# Computed Effects of Nanobody Changes at a Bacterial P-II Family Nitrogen Regulator Surface

The target was a P-II family nitrogen regulator from Bacteria, and the binder was a nanobody; residues are numbered sequentially along each chain.

Target sequence: MSKLKLVVIILNKEEFLDELLEGFLELDVRGATVIDSVGMGQLIANVPIFGGLRSLMSGARPYNKTILTVVDEEKIKPIIDVFEQICGCLDDPGSGLVFVLPVDYARGLQDKALS

Starting nanobody sequence: QVQLVESGGGLVRPGGSLRLSCAASGSTVSSYSMGWYRQAPGKQRELVARILRKGITDYADSVKGRFTISRDNAKNAVYLQMNSLKPEDTAVYYCNALDVGGGYVDYWGQGTQVTVSS

This is the structural model for those sequences.
Amino acid sequence: MSKLKLVVIILNKEEFLDELLEGFLELDVRGATVIDSVGMGQLIANVPIFGGLRSLMSGARPYNKTILTVVDEEKIKPIIDVFEQICGCLDDPGSGLVFVLPVDYARGLQDKALS
Amino acid sequence: QVQLVESGGGLVRPGGSLRLSCAASGSTVSSYSMGWYRQAPGKQRELVARILRKGITDYADSVKGRFTISRDNAKNAVYLQMNSLKPEDTAVYYCNALDVGGGYVDYWGQGTQVTVSS
């Protein structure tokens, strides 16, 4: 029995989202949830101290995407490899962040993405 | 609907090179996620390398830097260049085509033997 993991991906280059999700489908990643998000560094770098979150909340668009997917452990390395080939090496500044958490229990998982 | 035929296997000394070929008929390789798997005696079949439809590649850790997968759409073929071969690379190598749009159906070739020995 393979162990389930939650893969969390912070995607800074949102223009690559569709290509990334297509690659995940080819890896038989059964589903993913995409959340609009902002990083603390993006907020600080892009707004004056006194104009901070008010400017963002006044209709500014989110700066990145957070992708959540629950996968078998053996899919982690392929997911990271696909991410790096599309979005750039994770060791490079601005590429994003990938981290992985154990999942002790899950229900509602699909058997295959399109079956 | 795709038929796959592997070739290029054989006996080679450690440190040598081989190039495996997978010829496809009945459909184009550009429509599939293509891969090479291997199975040594007494072991489970394992992924060696895969090339996704847009050219993204994925390699097993044990072969990264030594093996290169490639696709030639004009020849309707997929290749595995194997360099710096080791005795642990000895296995039957199988070509695989995965039809993501067709319900994740796999198509397999018959396999080609690679033996790395002094």

All structures and binding effects described here were computed by models; none was measured in an experiment.

## CDR2 and CDR3

The first design combined D58E, near the end of CDR2, with Y104D in CDR3. Predicted binding was reduced relative to the starting nanobody, which remained the baseline. Neither version was placed reliably on the target, so no contacts could be compared. D58E kept a negative charge and lengthened the side chain, whereas Y104D replaced a large aromatic ring with a small acid. The two effects could not be separated.

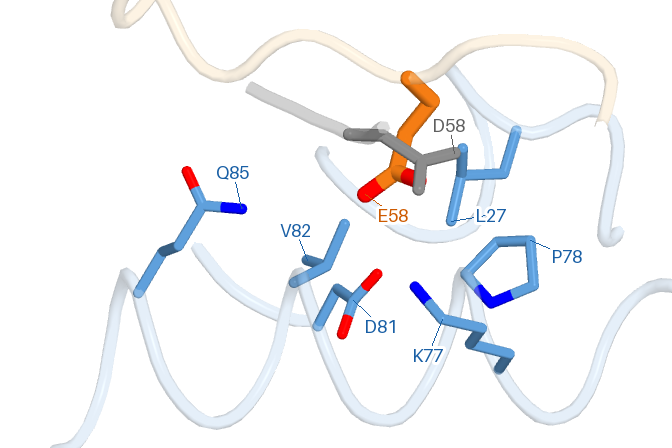
Close-up of D58E, with the old side chain in gray, the new one in orange and target residues Leu27, Lys77, Pro78, Asp81, Val82 and Gln85 in blue. Dashes in these pictures mark polar contacts in a single prediction; the description keeps to bonds found in a majority of the models.

R50Y, at the start of CDR2, exchanged a long, positively charged side chain for an aromatic one. The change was predicted to impair binding, and the baseline was kept. The model again gave no dependable placement before or after. The loss of positive charge may have mattered, but no contact was available to support that inference.

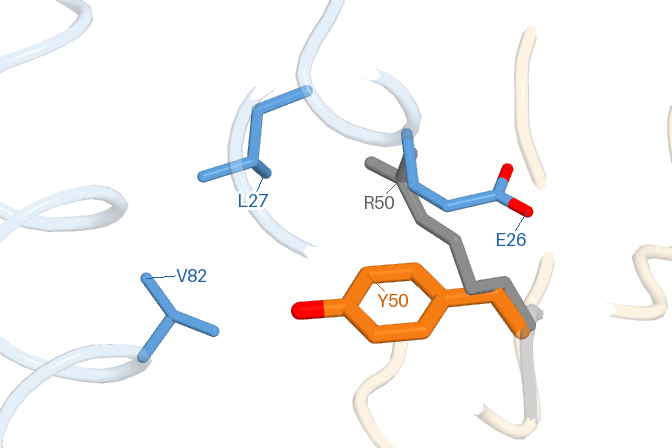
Close-up of R50Y, with the old binder laid onto the new pose and target residues Glu26, Leu27 and Val82 drawn.

The next design paired R50L in CDR2 with V100K in CDR3. Together they were computed to be unfavorable, and neither was carried forward. One change removed a positive charge and the other introduced one, in place of a compact nonpolar side chain. Without a trustworthy pose, the result could not be explained by contacts or assigned to either position.

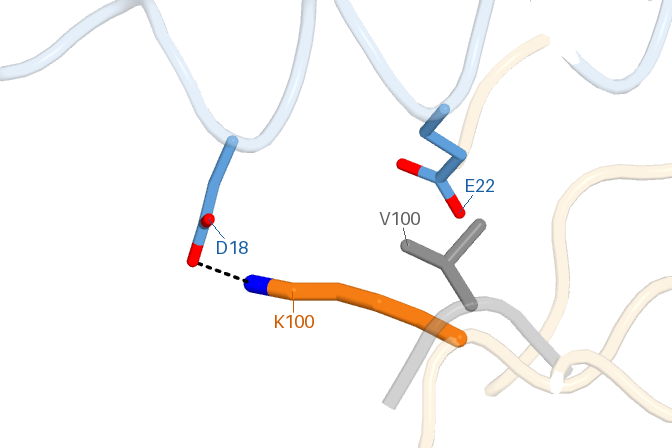
Close-up of V100K, with the old binder laid onto the new pose and target residues Asp18 and Glu22 drawn.

L52F/T57E altered two CDR2 positions, enlarging a nonpolar side chain at 52 and replacing a small polar one with an acid at 57. Predicted binding was weaker, so the baseline stayed unchanged. The binding position remained uncertain in both versions. Added bulk and added negative charge were both possible causes, and the pair did not distinguish them.

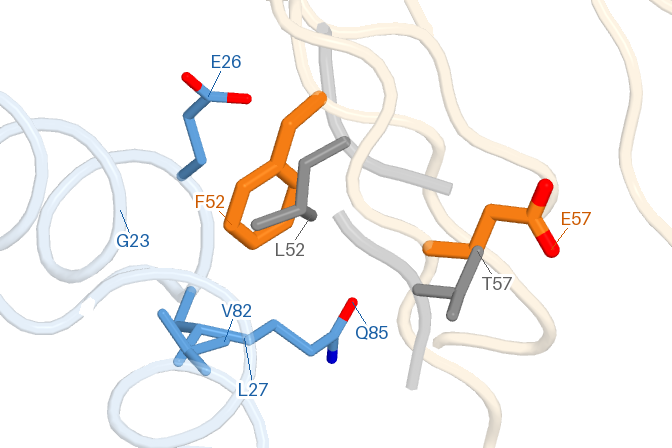
Close-up of L52F and T57E, with target residues Gly23, Glu26, Leu27, Val82 and Gln85 drawn.

Y104K revisited CDR3, replacing the aromatic side chain with a long, positively charged one. Predicted binding was improved, and Lys104 entered the baseline. The model now placed the nanobody with confidence, with Lys104 near target Arg30. Two positive charges should repel each other, so this contact did not explain the gain.

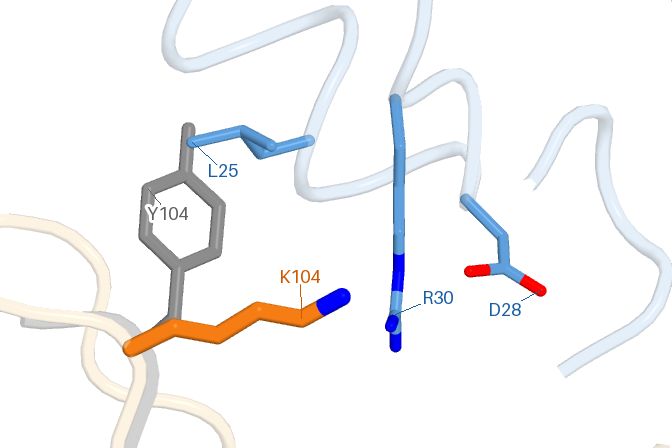
Close-up of Y104K, with the old binder laid onto the new pose and target residues Leu25, Asp28 and Arg30 drawn.

## The CDR2 Tip and CDR1

R53M replaced a charged side chain at the tip of CDR2 with a flexible, neutral one. Predicted binding was strongly reduced, and Arg53 was retained. In the baseline, Arg53 formed salt bridges with target Glu22 and Glu26, lay against Glu26 and made a hydrogen bond to it through its own backbone. With Met53, the model no longer found a reliable placement. The likeliest reason was that methionine cannot supply the positive charge that paired with the two acids.

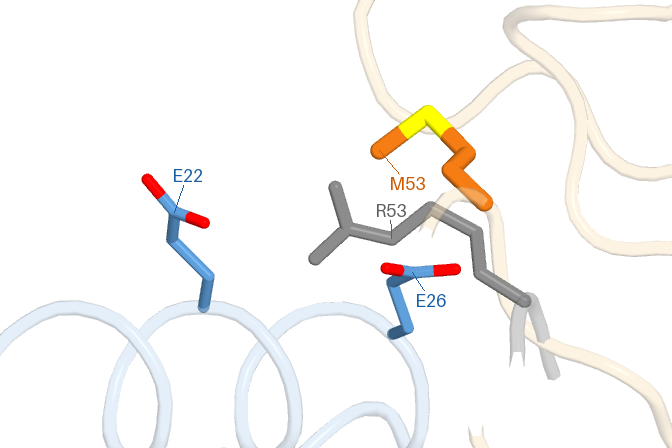
Close-up of R53M, with target residues Glu22 and Glu26 drawn.

K54R, at the neighboring position, exchanged one positively charged side chain for another. Predicted binding was essentially unchanged, and the baseline kept Lys54. Both residues formed a salt bridge with target Glu19, a backbone hydrogen bond to Gln85 and contacts with the side chains of Gln85 and Ile86. Arg54 lost some contact with Glu19, and binder Arg50 lost a hydrogen bond to the backbone of Leu27. The preserved charge probably accounted for the similar result.

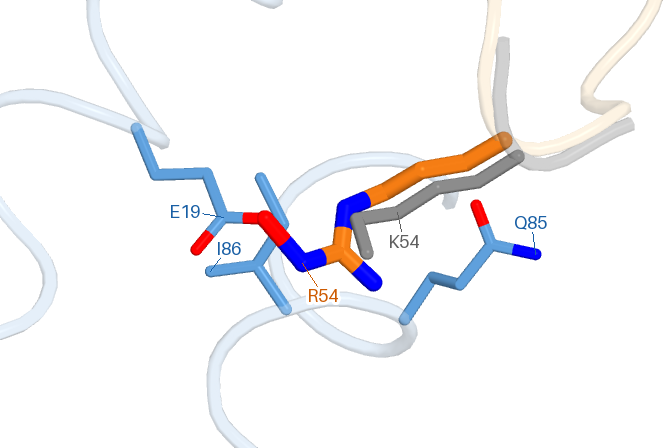
Close-up of K54R, with target residues Glu19, Gln85 and Ile86 drawn.

S33R/G55T joined a change in CDR1 to one in CDR2. The pair was predicted to be highly deleterious, and the baseline was not altered. Ser33 had touched target Glu26 and hydrogen-bonded to it, while Gly55 had only marginal contact with Gln85. After the changes, no dependable pose remained. Both new side chains were larger, which may have disturbed a close fit, but the design did not show which one was responsible.

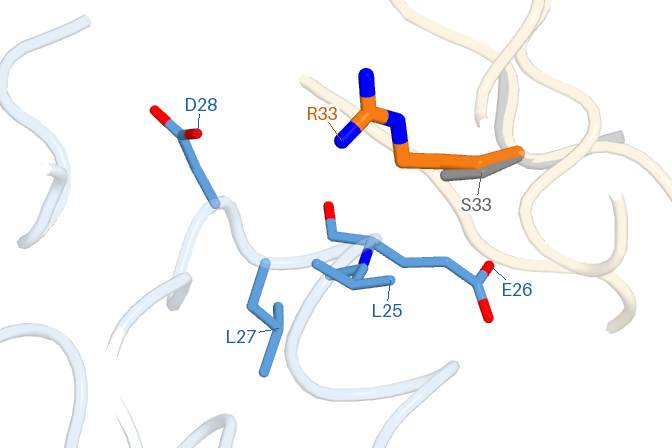
Close-up of S33R, with the variant laid onto the earlier design's pose and target residues Leu25, Glu26, Leu27 and Asp28 drawn.

G55S tested a small polar side chain at position 55 alone. Predicted binding was reduced, and Gly55 stayed in the baseline. Glycine had made almost no contact with Gln85, yet the reliable placement was lost with serine. The contacts did not explain this sensitivity; the added side chain, though small, may have been poorly accommodated.

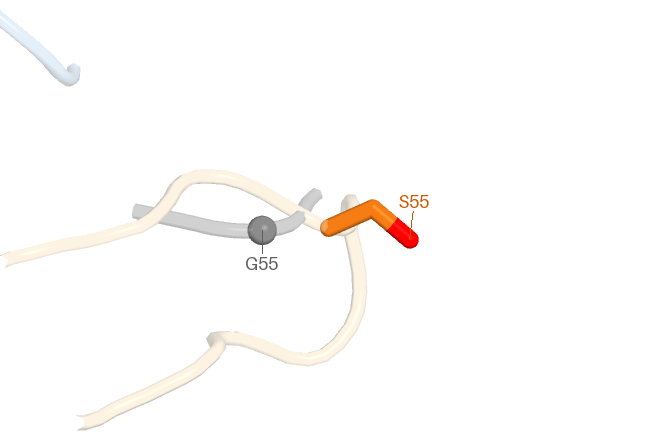
Close-up of G55S, with no target residue close enough to be drawn.

R53V returned to the CDR2 tip with a short, nonpolar side chain. The change was computed to be unfavorable, so Arg53 was again retained. Val53 still touched target Glu26 and kept the backbone hydrogen bond to it, but the salt bridges with Glu22 and Glu26 were gone. The nanobody also shifted: Ile56 gained contact with Ile86, Lys64 came near the like-charged Lys77, and Lys54 lost its contacts with Gln85. As with methionine, the missing positive charge was a plausible cause.

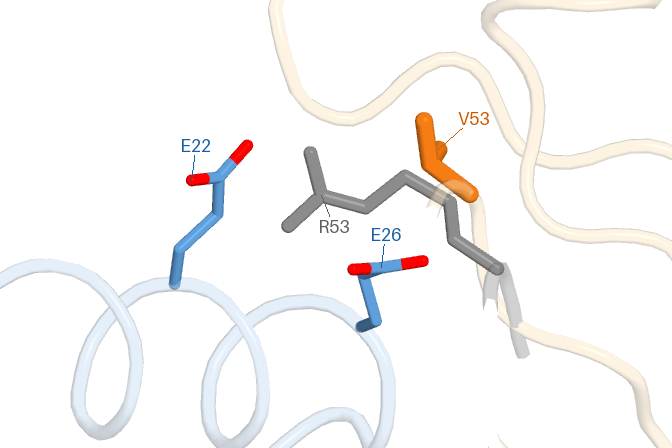
Close-up of R53V, with target residues Glu22 and Glu26 drawn.

## The Center and End of CDR2

D58T replaced an acid near the end of CDR2 with a small, neutral, polar side chain. Predicted binding was greatly improved, and Thr58 joined Lys104 in the baseline. Asp58 had only grazed target Leu27 and Pro78, whereas Thr58 rested against Pro78 and Asp81 and hydrogen-bonded to Asp81. Removing a negative charge near that acidic residue probably helped. The pose also shifted, giving Ser33 a hydrogen bond to the backbone of Glu26 and bringing Leu52 against Gly23, so the gain could not be credited to the Thr58 contacts alone.

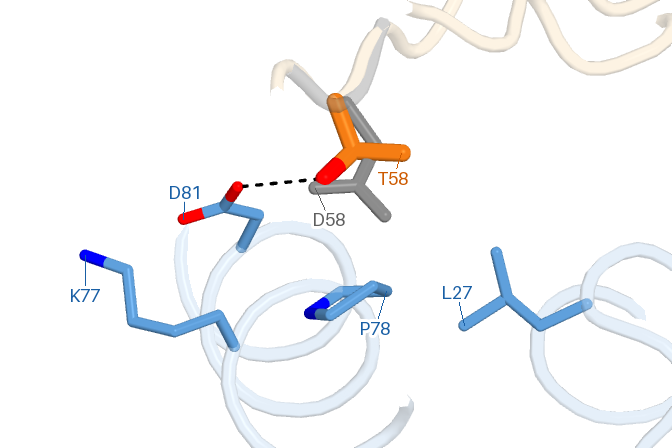
Close-up of D58T, with the old binder laid onto the new pose and target residues Leu27, Lys77, Pro78 and Asp81 drawn.

S33Y/L52N changed CDR1 and the center of CDR2 together. Predicted binding was much weaker, and both original residues were kept. Ser33 had contacted target Glu26 and hydrogen-bonded to its backbone, while Leu52 had lain against Gly23 and Glu26. Neither new residue had a dependable pose. Tyrosine was far bulkier than serine, and asparagine was more polar than leucine; either difference could have contributed.

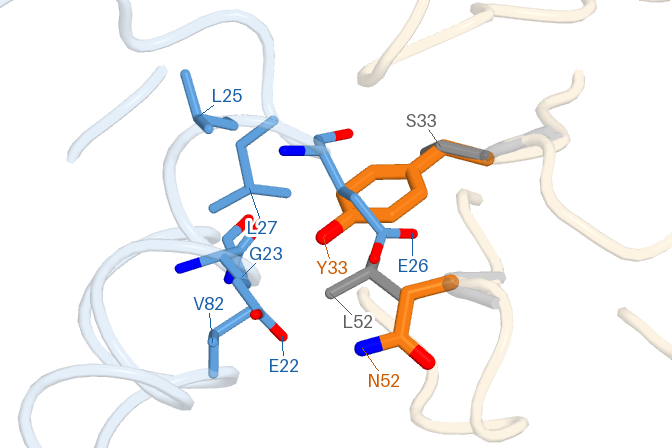
Close-up of S33Y and L52N, with the variant laid onto the earlier design's pose and target residues Glu22, Gly23, Leu25, Glu26, Leu27 and Val82 drawn.

L52Y placed a large aromatic side chain at the center of CDR2. The change was predicted to impair binding, and Leu52 remained in the baseline. Tyr52 reached more target residues, touching Glu19, Glu22, Gly23 and Ile86, but the nanobody shifted. Ser33 lost its contacts with Glu26, and Arg53 lost its backbone hydrogen bond to the same residue. The larger ring may have forced this rearrangement, at the expense of established contacts.

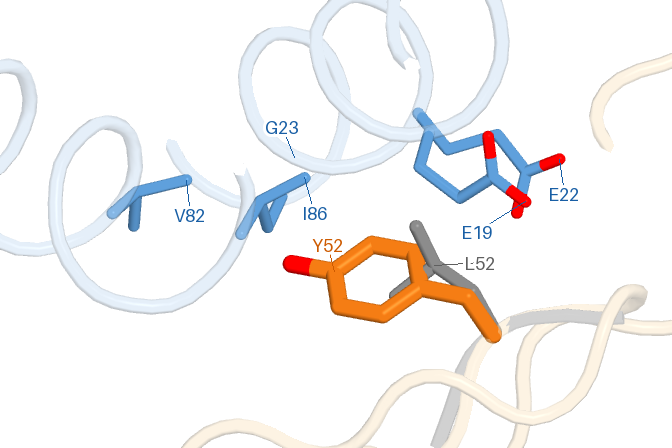
Close-up of L52Y, with the old binder laid onto the new pose and target residues Glu19, Glu22, Gly23, Val82 and Ile86 drawn.

L52R put a long, positively charged side chain at the same position. It was computed to be strongly unfavorable, and the baseline stayed as it was. Leucine's contacts with target Gly23 and Glu26 were replaced by an unreliable placement. Although Glu26 is acidic, the potential charge attraction did not rescue the design; arginine's greater length and polarity may have suited this position poorly.

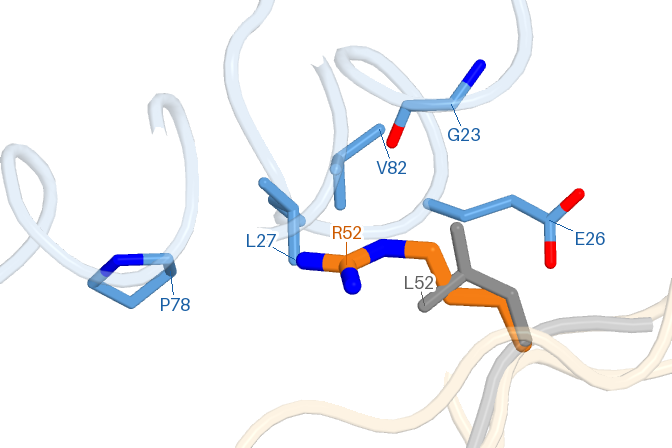
Close-up of L52R, with the variant laid onto the earlier design's pose and target residues Gly23, Glu26, Leu27, Pro78 and Val82 drawn.

## CDR2 with the CDR3 Edge

I56M/D106A combined a nonpolar exchange in CDR2 with the removal of an acid in CDR3. Predicted binding was improved, and both changes entered the baseline. Met56 kept contact with target Gln85 and Ile86 but lost Ile56's contact with Val82. Asp106 gave up a salt bridge with Lys112, while Ala106 settled against Ala113 and Leu114; binder Leu98 also gained contact with Leu114. The added nonpolar contact may have outweighed the lost charge pair, although the separate contributions remained unknown.

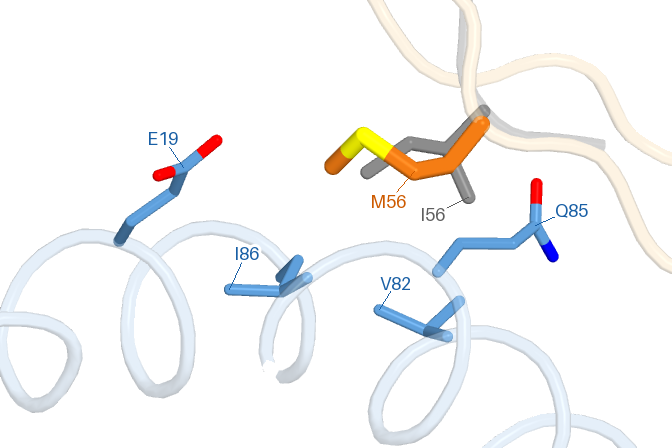
Close-up of I56M, with target residues Glu19, Val82, Gln85 and Ile86 drawn.

L52P introduced a compact, rigid residue at the center of CDR2. Predicted binding was sharply reduced, and Leu52 was retained. Leucine had touched target Gly23, Glu26 and Val82, but the proline version had no dependable pose. Proline's smaller side chain and restricted backbone may both have been unsuitable here.

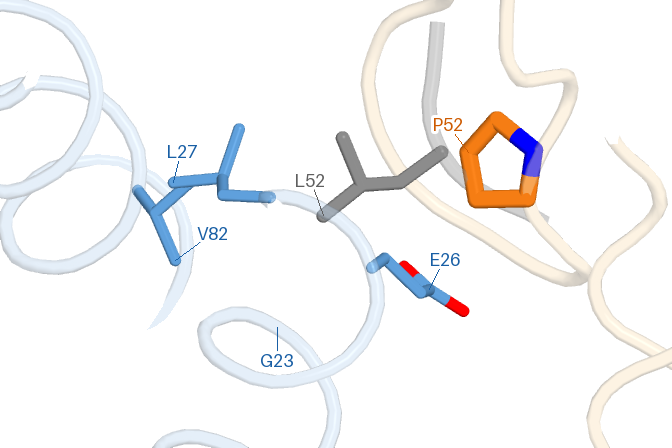
Close-up of L52P, with target residues Gly23, Glu26, Leu27 and Val82 drawn.

K104S exchanged a long, charged side chain in CDR3 for a short, polar one. The change was predicted to be neutral, and the baseline kept Lys104. Both residues contacted target Arg30, but serine removed the nearby like charge. Any relief from repulsion may have been offset by the loss of the longer side chain.

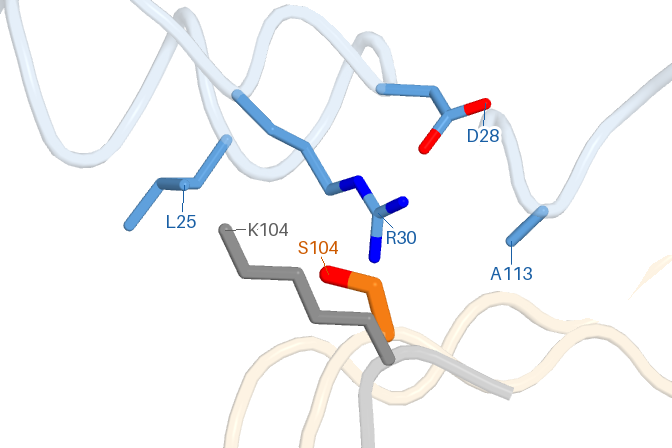
Close-up of K104S, with target residues Leu25, Asp28, Arg30 and Ala113 drawn.

N96D added a negative charge at the beginning of CDR3 with little change in size. Predicted binding was about the same, and Asn96 was kept. Asn96 had only slight contact with target Leu114; Asp96 lay more fully against it, and binder Arg50 gained contact with Leu27. These modest gains brought no clear benefit, perhaps because Leu114 offers no charge to pair with aspartate.

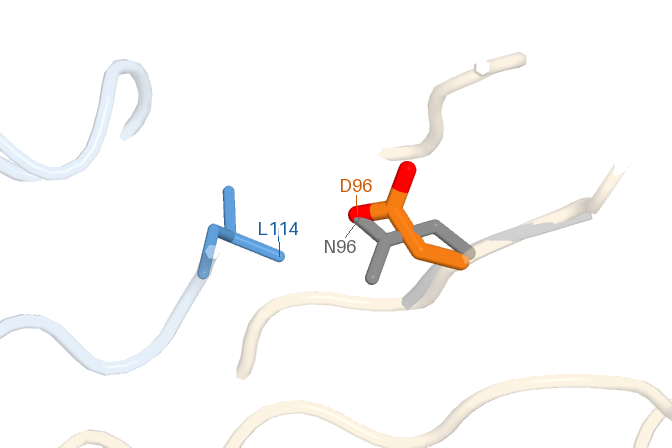
Close-up of N96D, with target residue Leu114 drawn.

L52Y was tested again, now alongside Met56 and Ala106. Predicted binding was greatly reduced, and Leu52 stayed in place. Its contacts with target Gly23, Glu26 and Val82 gave way to an uncertain placement. The earlier tyrosine version had at least retained a reliable, shifted pose. Tyrosine's bulk remained a reasonable explanation for both losses.

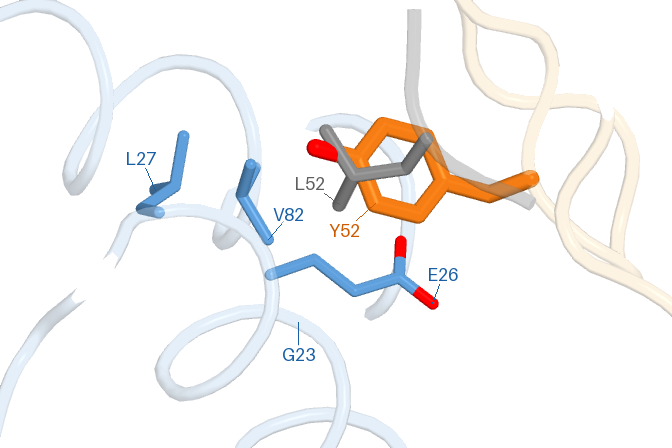
Close-up of L52Y, with target residues Gly23, Glu26, Leu27 and Val82 drawn.

## The Assembled Interface

The best design carried I56M, D58T, Y104K and D106A, and its predicted binding was far stronger than that of the starting nanobody.

Final nanobody sequence: QVQLVESGGGLVRPGGSLRLSCAASGSTVSSYSMGWYRQAPGKQRELVARILRKGMTTYADSVKGRFTISRDNAKNAVYLQMNSLKPEDTAVYYCNALDVGGGKVAYWGQGTQVTVSS

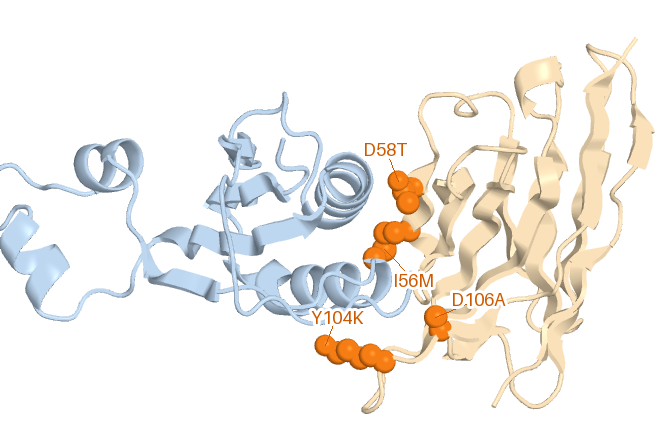
The whole final complex, with the target in pale blue, the binder in pale orange and the side chains that differ from the start shown as orange spheres.

## What This Target Favors in a Binder

The predictions favored a CDR2 that combined positive charge at its tip with a compact nonpolar center. Arg53 paired with target Glu26 in the final model, and both neutral replacements were unfavorable. Lys54 paired with Glu22 there; arginine performed similarly when tested in an earlier baseline, so positive charge appeared more important than the exact residue.

Leucine was favored at position 52, where it met Gly23, Glu26 and Val82. Tyrosine, arginine and proline each weakened predicted binding on their own. Phenylalanine and asparagine also appeared in weaker designs, but each came with another change. Gly55 was best left without a side chain, since serine alone was harmful. A small serine at position 33 suited the contact with Glu26, although arginine and tyrosine were tested there only in combinations.

Near the end of CDR2, a small, neutral, polar residue was favored at position 58, where threonine met Pro78 and Asp81. An acid there is best avoided. Backbone hydrogen bonds from Thr57 to Gln85 and from Tyr59 to Lys77, together with a salt bridge between Asp61 and Lys77, completed this side of the modeled interface.

In CDR3, nonpolar residues suited the surface around Leu114: Leu98, Ala106 and framework Trp108 all touched it, while Val100 met Leu25 and Glu26. The benefit of Ala106 remained tied to Met56. Position 104 favored lysine over tyrosine, but serine did equally well later, so a positive charge beside Arg30 did not appear essential. Position 96 tolerated either asparagine or aspartate. Evidence at position 50 was less certain: replacing arginine was unfavorable, but only in designs without a reliable pose.